The starting design is an 81-residue minibinder that sits against the strands of its target, a galectin from placental mammals, pairing with them backbone to backbone.

Target sequence: MAVQFEAFCAGGLAPGWSLMVQGQADSSEDKFEINFLSETGDIAFHIKPRFSSATVVGNAFQGGRWGEEEVSSVFPLALGEPFEMEISSDGEHFHVYAQEHKVLQFPHRQRPLAAITRVRVLSDHRLAQVELAKRSLSWGDGSY

Starting design: MIVDFWRDAERPGVVVAAARPDPDDPDNPLAVVVGDADAGRYRLRNIADPPEGEPERVDLDADDTEALFDLIREKAEEILQ

Predicted structure:
């Protein structure tokens, strides 16, 4: 599994940013994950679809350890079919959508949000597209 | 490793960098975007496609992926100044 995309934003990537990823998994052994990272290298939000169990997992890695997993069984992805995932945020949560279905709502475990300055997309296969954008509308307060 | 750096003329707060760590697969680059909160949007359509235009080409000596990212970020911040 290799890094396919990384972005740095000194002002932070939460709240109000949206990451959209388009790809395709052809085997249940194909791996794909998205990590939002702090400047210190902690993982503020880790998202991993698991085709083998048809679940999407969210977690955080802080102080050298993983926290408690948030596991969703909302899994609108299918092997051999193109998928689209979107990760957005407001002041309280990261929000994960896949194929336009709400999958996971992950409370922020790491603050201040402005310190979350990196995002990485890792995949066994080449992704079709990655788009990172500020949204004009946010879940809560529309602060940048 | 050779890394190509582009300054986005339409978004002056953005640098795009591409490294091609596998010389036998030049169409599968690592893409890195460095920007600030005012940049607004970054789109890497067809991640395998290299950015257009004439890059600044830099040889970065890195022992692993994290070291490479740190050097890319440092160079990009230099370009943005």
């Amino acid at each position: 599994m290799a890094v396919q995309f990384e972005a740095f934003c000194a002002g932070g990537l939460a709240p109000g940013w949206s990451l959209m990823v388009q790809g395709q998994a052809d085997s249940s052994e194909d791996k794909f994950e998205i990590n939002f990272l702090s400047e210190t290298g902690d993982i503020a939000f880790h998202i991993k679809p698991r085709f083998s169990s048809a679940t999407v997992v969210g977690n955080a890695f802080q102080g050298g350890r993983w926290g408690e997993e948030e596991v969703s069984s909302v899994f609108p992805l299918a092997l051999g079919e193109p998928f689209e995932m979107e990760i957005s945020s407001d002041g309280e949560h990261f929000h994960v959508y896949a194929q336009e279905h709400k999958v996971l709502q992950f409370p922020h475990r790491q603050r201040p949000l402005a310190a979350i300055t990196r995002v990485r997309v890792l995949s066994d296969h080449r992704l079709a597209q990655v788009e990172l954008a500020k949204r004009s509308l946010s879940w809560g307060d529309g602060s940048y | 490793m050779i890394v190509d750096f582009w300054r986005d003329a339409e978004r002056p707060g953005v640098v795009v960098a591409a490294a091609r760590p596998d010389p036998d697969d030049p169409d599968n680059p690592l893409a890195v975007v460095v920007g600030d909160a005012d940049a607004g949007r970054y789109r890497l359509r067809n991640i395998a496609d290299p950015p257009e235009g004439e890059p600044e080409r830099v040889d970065l000596d890195a022992d692993d992926t994290e070291a490479l990212f740190d050097l890319i970020r440092e160079k990009a911040e230099e370009i943005l100044q």

Every structure here is a prediction, and every statement about binding is inferred from those structures, with nothing measured.

The binder's strand 3 hydrogen-bonds to the backbone of target Glu6 and Phe8, while strand 4 and its flanking loops pair with target Ala128, Val130, Leu132 and Lys134. Binder Val32, Val34 and Arg73 surround target Phe8, and binder Tyr42 rests on target Trp17 and Leu132. Salt bridges join binder Arg41 and Arg43 to target Glu131, and binder Glu66 to target Arg120. Each mutant is made from the best design so far, called the baseline, and compared with it.

The first mutant, V32Y, Y42K and R45V, is predicted to be deleterious. Binder Val32 and Tyr42 normally meet target Phe8 and Trp17, while Arg45 only grazes the target, and the mutant cannot be placed reliably. Crowding at Phe8 or a charge replacing the ring beside Trp17 could be responsible, but the edits cannot be separated.

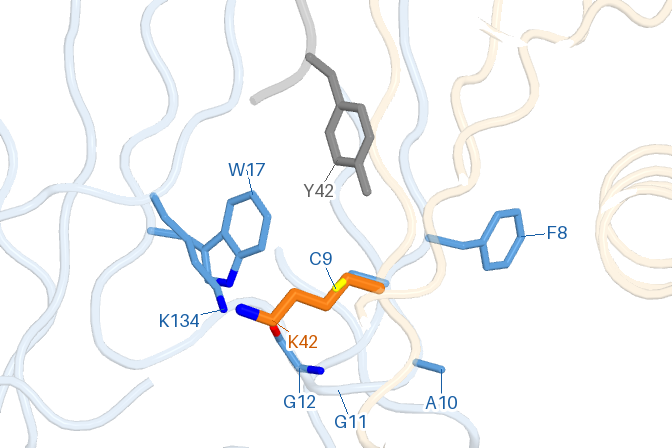
Y42K near target Phe8, Cys9 and Trp17, with the mutant laid onto the baseline's pose; in close-ups the old side chain is gray, the new one orange and the target's residues blue. Here and below, any dashes link polar atoms that lie close in one sampled model; the text goes by what most predictions agree on, which may be fewer bonds.

N46V alone is disfavored by the calculation. Binder Asn46 makes a backbone hydrogen bond with target Ala128, and with valine the binding mode becomes uncertain. Valine could make the same bond, so the loop may need a shape that asparagine adopts more easily.

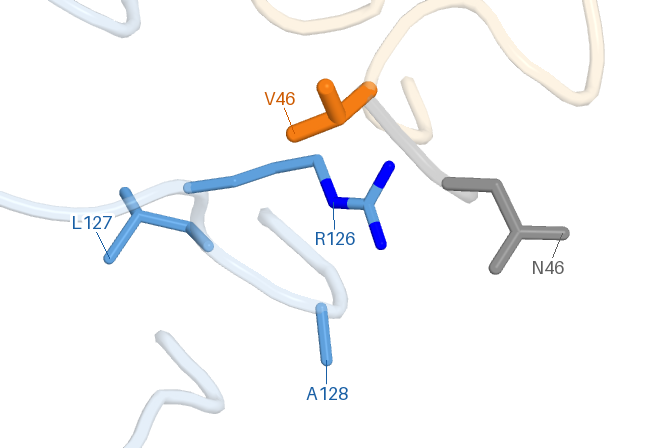
N46V beside target Arg126, Leu127 and Ala128.

Combining N46W, A48G and F69Y is predicted to diminish binding. No dependable complex emerges. Besides replacing Asn46, this mutant loosens the loop near target Arg126 and adds a hydroxyl to the ring lying against target Val3, Glu6 and Arg120, and any of these could contribute.

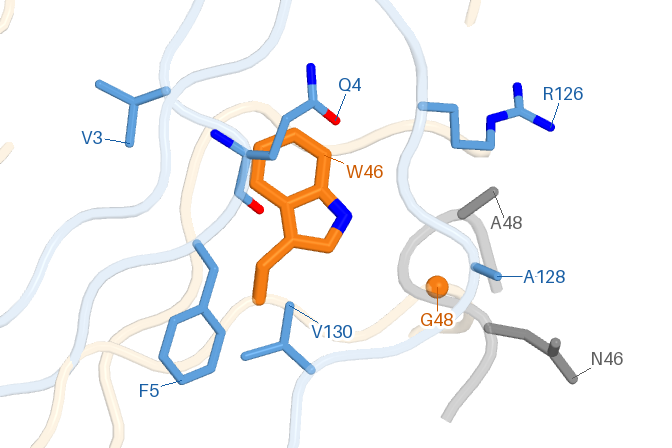
N46W and A48G near target Phe5, Arg126 and Ala128, with the mutant laid onto the baseline's pose.

The mutant R41N, N46A and R73H is predicted to be deleterious. Its placement is unresolved. Asparagine cannot reproduce binder Arg41's salt bridge to target Glu131, and histidine has less reach than Arg73 over target Phe8. Small, branched and bulky replacements of Asn46 have all accompanied losses, though only valine is tested alone.

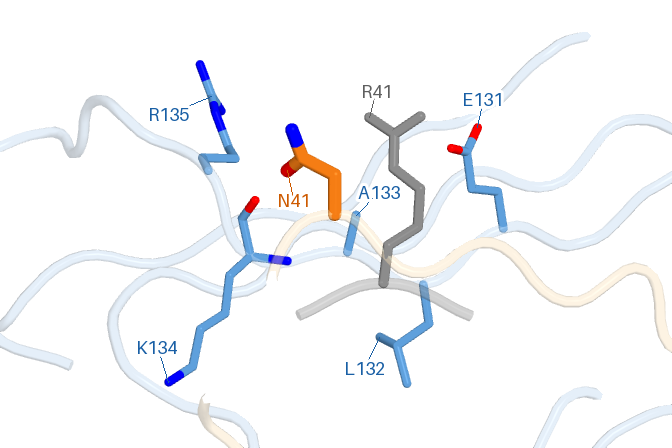
R41N near target Glu131 and Ala133, with the mutant laid onto the baseline's pose.

R45P is predicted to boost binding. Binder Arg45 only brushes target Ala128 and Gln129, and proline makes no lasting contact. The gains lie along strand 4, where Arg41 now lies against target Glu131 and Tyr42 reaches target Ala7 and Cys9. Proline restricts the backbone, so it may hold the neighboring strand in a better position. This mutant becomes the baseline.

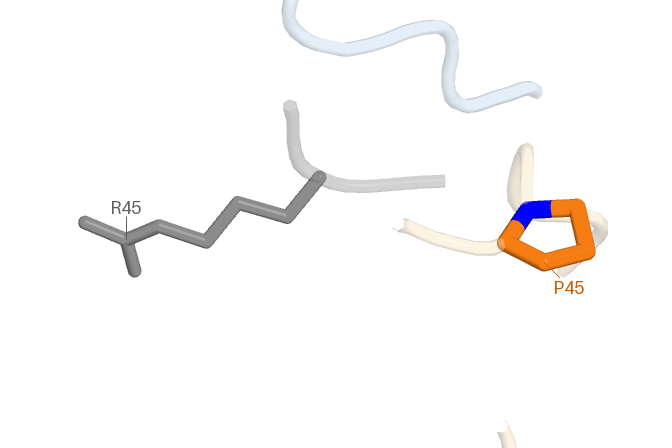
R45P, with the old binder laid onto the new pose and no target residue close enough to be drawn.

Together, V33M and R73F are strongly disfavored by the calculation. In the baseline, binder Val33 pairs with the backbone of target Glu6 and Phe8, and Arg73 covers Phe8 while forming a salt bridge with target Glu39. The mutant has no trustworthy pose. Methionine favors a strand less than valine does and phenylalanine cannot form the salt bridge, so both edits are suspects.

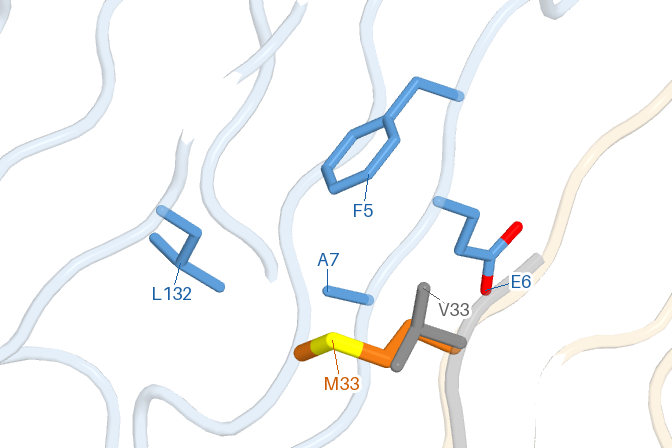
V33M beside target Phe5, Glu6, Ala7 and Leu132.

V32W with D36E is predicted to diminish binding. The model cannot settle on a complex. Binder Asp36 is only at the fringe of target Ala10 and Gly11, which makes a bulky tryptophan against target Phe8 the likelier cause.

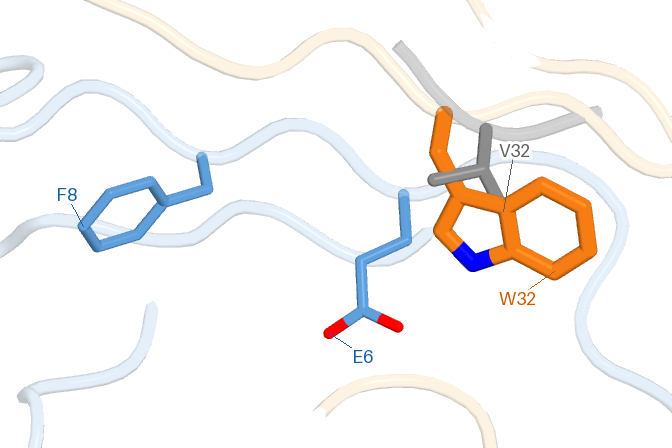
V32W next to target Glu6 and Phe8.

The pair N28S and G40P is predicted to be deleterious. Serine loses binder Asn28's contact with target Gln4, and Pro40 loses the backbone hydrogen bond that glycine makes with target Lys134. Proline has no amide hydrogen and bends the chain, which may spoil that pairing. Binder Tyr42 also leaves target Ala7, and the salt bridge from Arg73 to target Glu39 disappears.

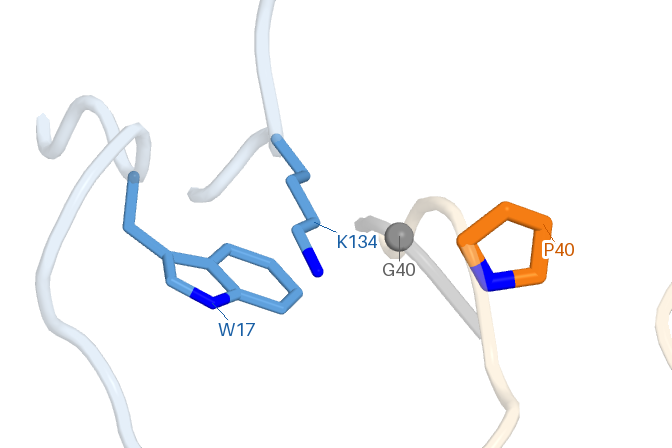
G40P near target Trp17 and Lys134.

On its own, V32T is predicted to diminish binding sharply. No convincing pose remains. Threonine has nearly the shape of valine but replaces a methyl with a hydroxyl, which suggests that this position against target Phe8 needs to be nonpolar.

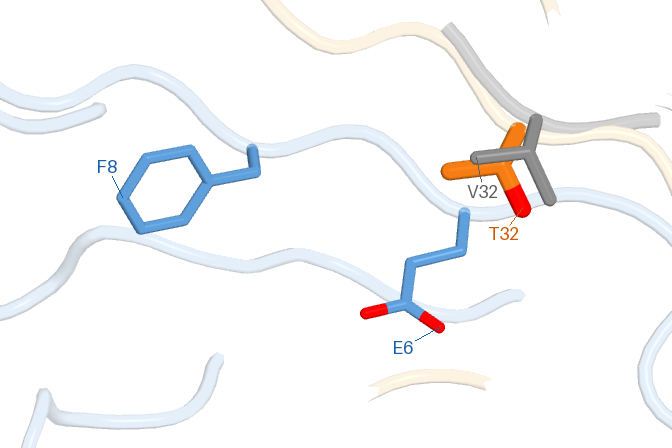
V32T next to target Glu6 and Phe8.

N28D is predicted to be neutral. The binder residue gives up its contact with target Gln4 and just skims Ala2, so that contact seems dispensable. The baseline keeps Asn28.

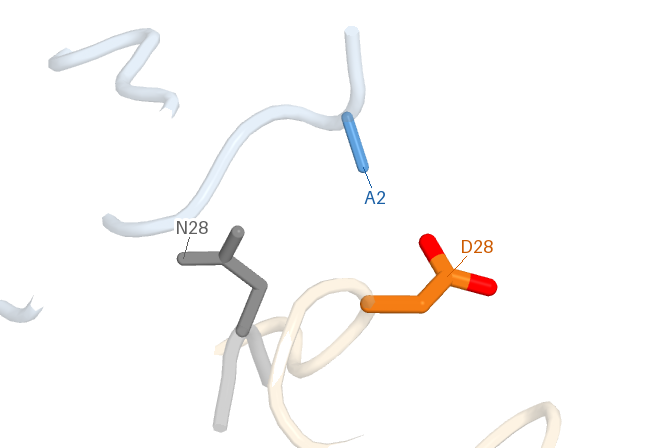
N28D near target Ala2, with the old binder laid onto the new pose.

The calculation strongly disfavors the mutant V32I, L44I and E66P. It cannot be docked with any certainty. The edits enlarge the side chain at target Phe8, reshape the one on target Phe5 and Val130, and remove binder Glu66's salt bridges to target Arg118 and Arg120. Proline may also distort helix 1, but no edit is isolated.

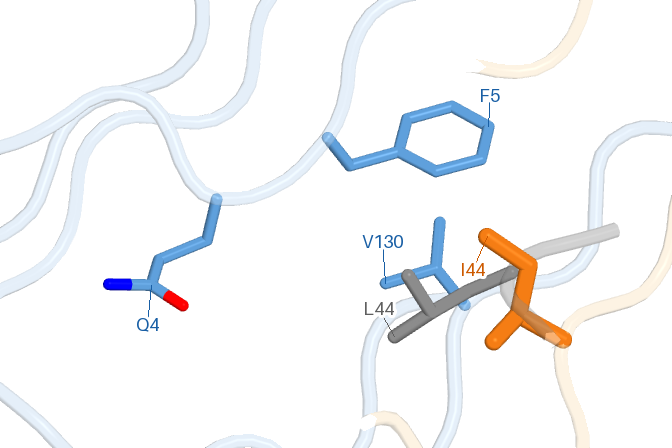
L44I beside target Gln4, Phe5 and Val130.

A37D with F69L is predicted to boost binding greatly. At binder position 69, leucine trades phenylalanine's contact with target Val3 for one with Phe8 and stays against Glu6. Asp37 only skirts target Gly11, Trp17 and Lys134, whereas alanine sits against Gly11. Better hydrophobic cover of Phe8 is a plausible reason for the gain, although an acid near Lys134 may help too. The gain comes despite binder Gly40 losing its bond to Lys134 and Tyr42 withdrawing from target Ala7 and Cys9. Both edits enter the baseline.

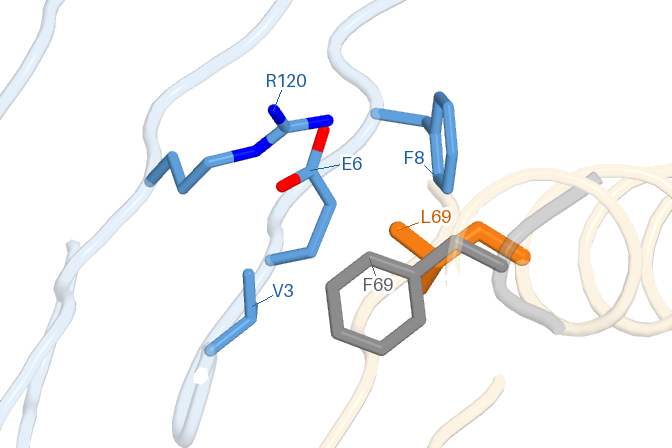
F69L among target Val3, Glu6, Phe8 and Arg120.

The mutant L30I, T65Q and R73F is disfavored by the calculation. Binder Ile30 keeps target Val3 but loses Gln4, while Gln65 adds a hydrogen bond to the backbone of Val3. Phe73 lies against target Glu6, Phe8 and Arg118, without arginine's salt bridge to Glu39. Binder Val32 and Val34 both come away from Phe8, so the new ring may be displacing them, at a cost that new contacts elsewhere do not repay.

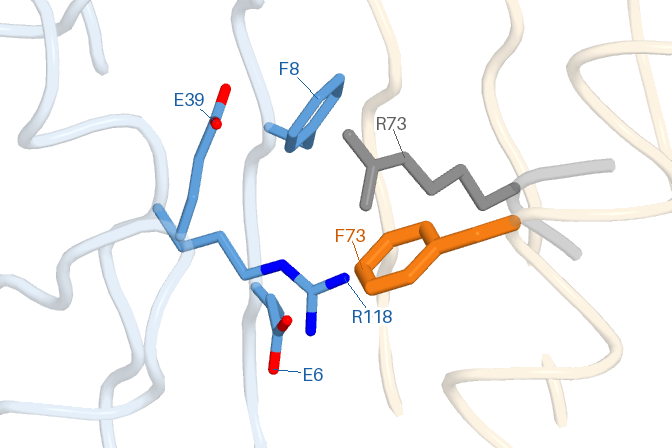
R73F among target Glu6, Phe8, Glu39 and Arg118.

V34I is predicted to leave binding about the same. Isoleucine meets target Phe8 as valine does, and binder Arg43 regains a salt bridge with target Glu131 that the current baseline lacks. There seems to be room for an extra carbon here but no reward, and Val34 stays.

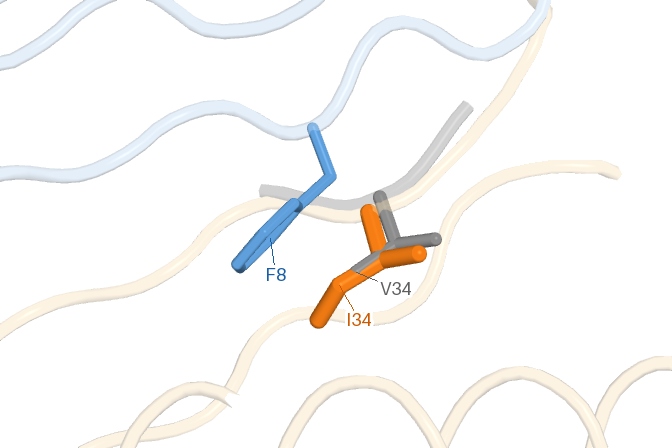
V34I against target Phe8.

Making D27N, V32I and R43L together is predicted to be deleterious. Binder residue 27 shifts from target Arg126 to Gln4 as it loses its negative charge. Ile32 has a looser hold on target Glu6 and Phe8 than valine, and Leu43 touches target Gln129 and Glu131 but cannot form a salt bridge. The blame may be shared, though the result fits a narrow preference for valine at position 32.

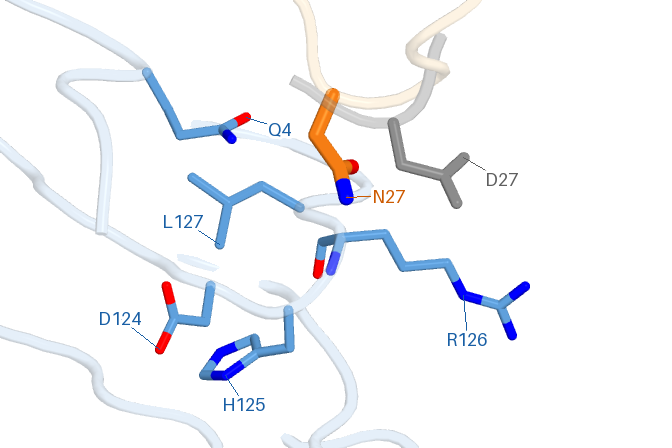
D27N near target Gln4, Asp124 and Arg126.

A48G with T65D is predicted to be neutral. Binder Gly48 comes just within reach of target Arg126, and Ile47 gains a hydrogen bond to that residue through its own backbone. Meanwhile Asp65 largely loses threonine's contact with target Val3, and binder Arg73 ends up near the like-charged target Arg118. These changes may cancel or simply matter little, and neither edit is kept.

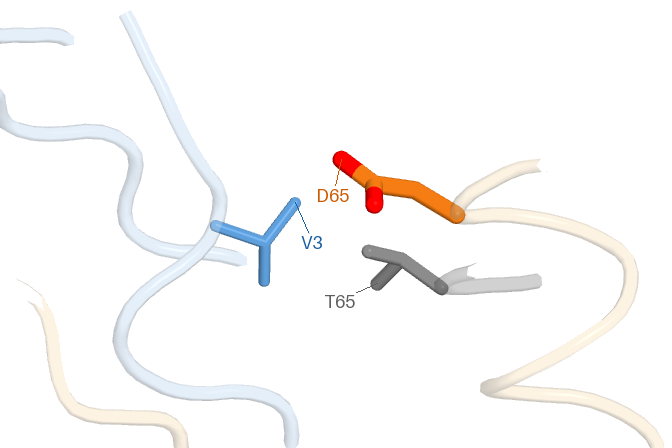
T65D beside target Val3.

The mutant G40D, L44F and I47L is favored by the calculation. Binder Asp40 restores the backbone hydrogen bond with target Lys134. Phe44 gives up leucine's contacts with target Phe5, Leu127, Gln129 and Val130 but pairs with the backbone of Val130, and Leu47 rests on Leu127, where isoleucine has no lasting contact. Binder Tyr42 returns to target Ala7 and Cys9 and Arg43 to its salt bridge with Glu131, though Gly35 loses a backbone bond to target Ala10. Strand 4 appears better seated, but no single edit can take the credit. All three are carried forward.

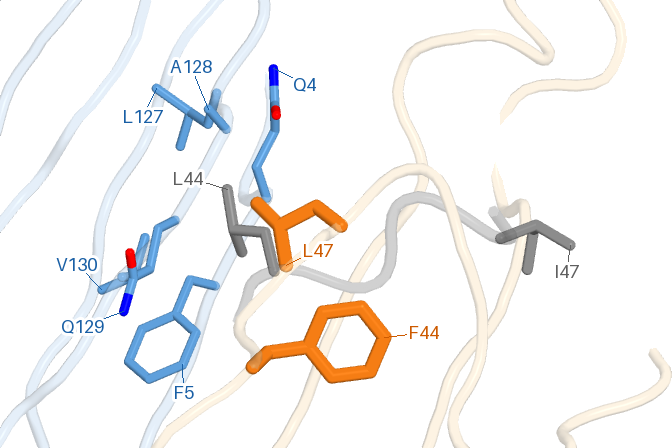
L44F and I47L near target Phe5, Leu127 and Val130.

That mutant is the best design overall. It carries A37D, G40D, L44F, R45P, I47L and F69L, has a confidently modelled interface, and is predicted to bind far better than the starting design.

Final design: MIVDFWRDAERPGVVVAAARPDPDDPDNPLAVVVGDDDADRYRFPNLADPPEGEPERVDLDADDTEALLDLIREKAEEILQ

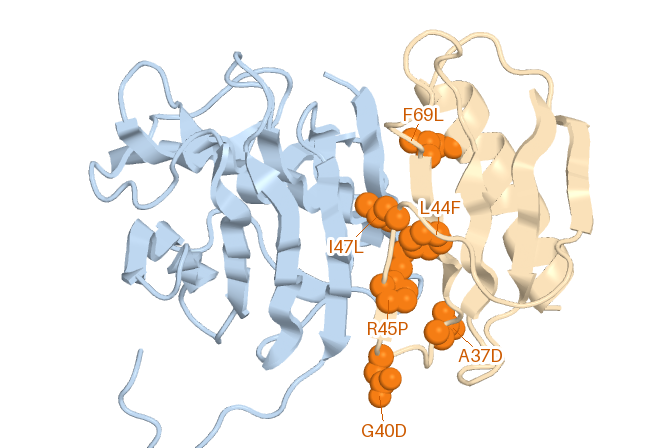
The whole final complex, with the target pale blue, the binder pale orange and side chains that differ from the start shown as orange spheres.

For this target, the predictions favor a binder that pairs with two strands at once. Binder residues 31, 33 and 35 follow the backbone from target Gln4 to Phe8, and residues 40, 42 and 44 pair with target Lys134, Leu132 and Val130. Target Phe8 is best covered by modest aliphatic side chains: valine at binder position 32, valine or isoleucine at 34, and leucine at 69. The favored design also has an aromatic Tyr42 against target Ala7, Cys9 and Trp17, Leu47 on target Leu127, and a proline at 45 that probably steadies the loop. Its charges complement the target's, with Arg41 and Arg43 facing Glu131, Arg73 facing Glu39, and Glu66 facing Arg118 and Arg120.

The clearest changes for a designer to avoid, according to the predictions, are a polar side chain at 32 and valine in place of Asn46. Larger residues at 32, other replacements of Asn46, proline at 40 or 66, and loss of the arginines at 41, 43 or 73 are also disfavored, though only in combination with other edits.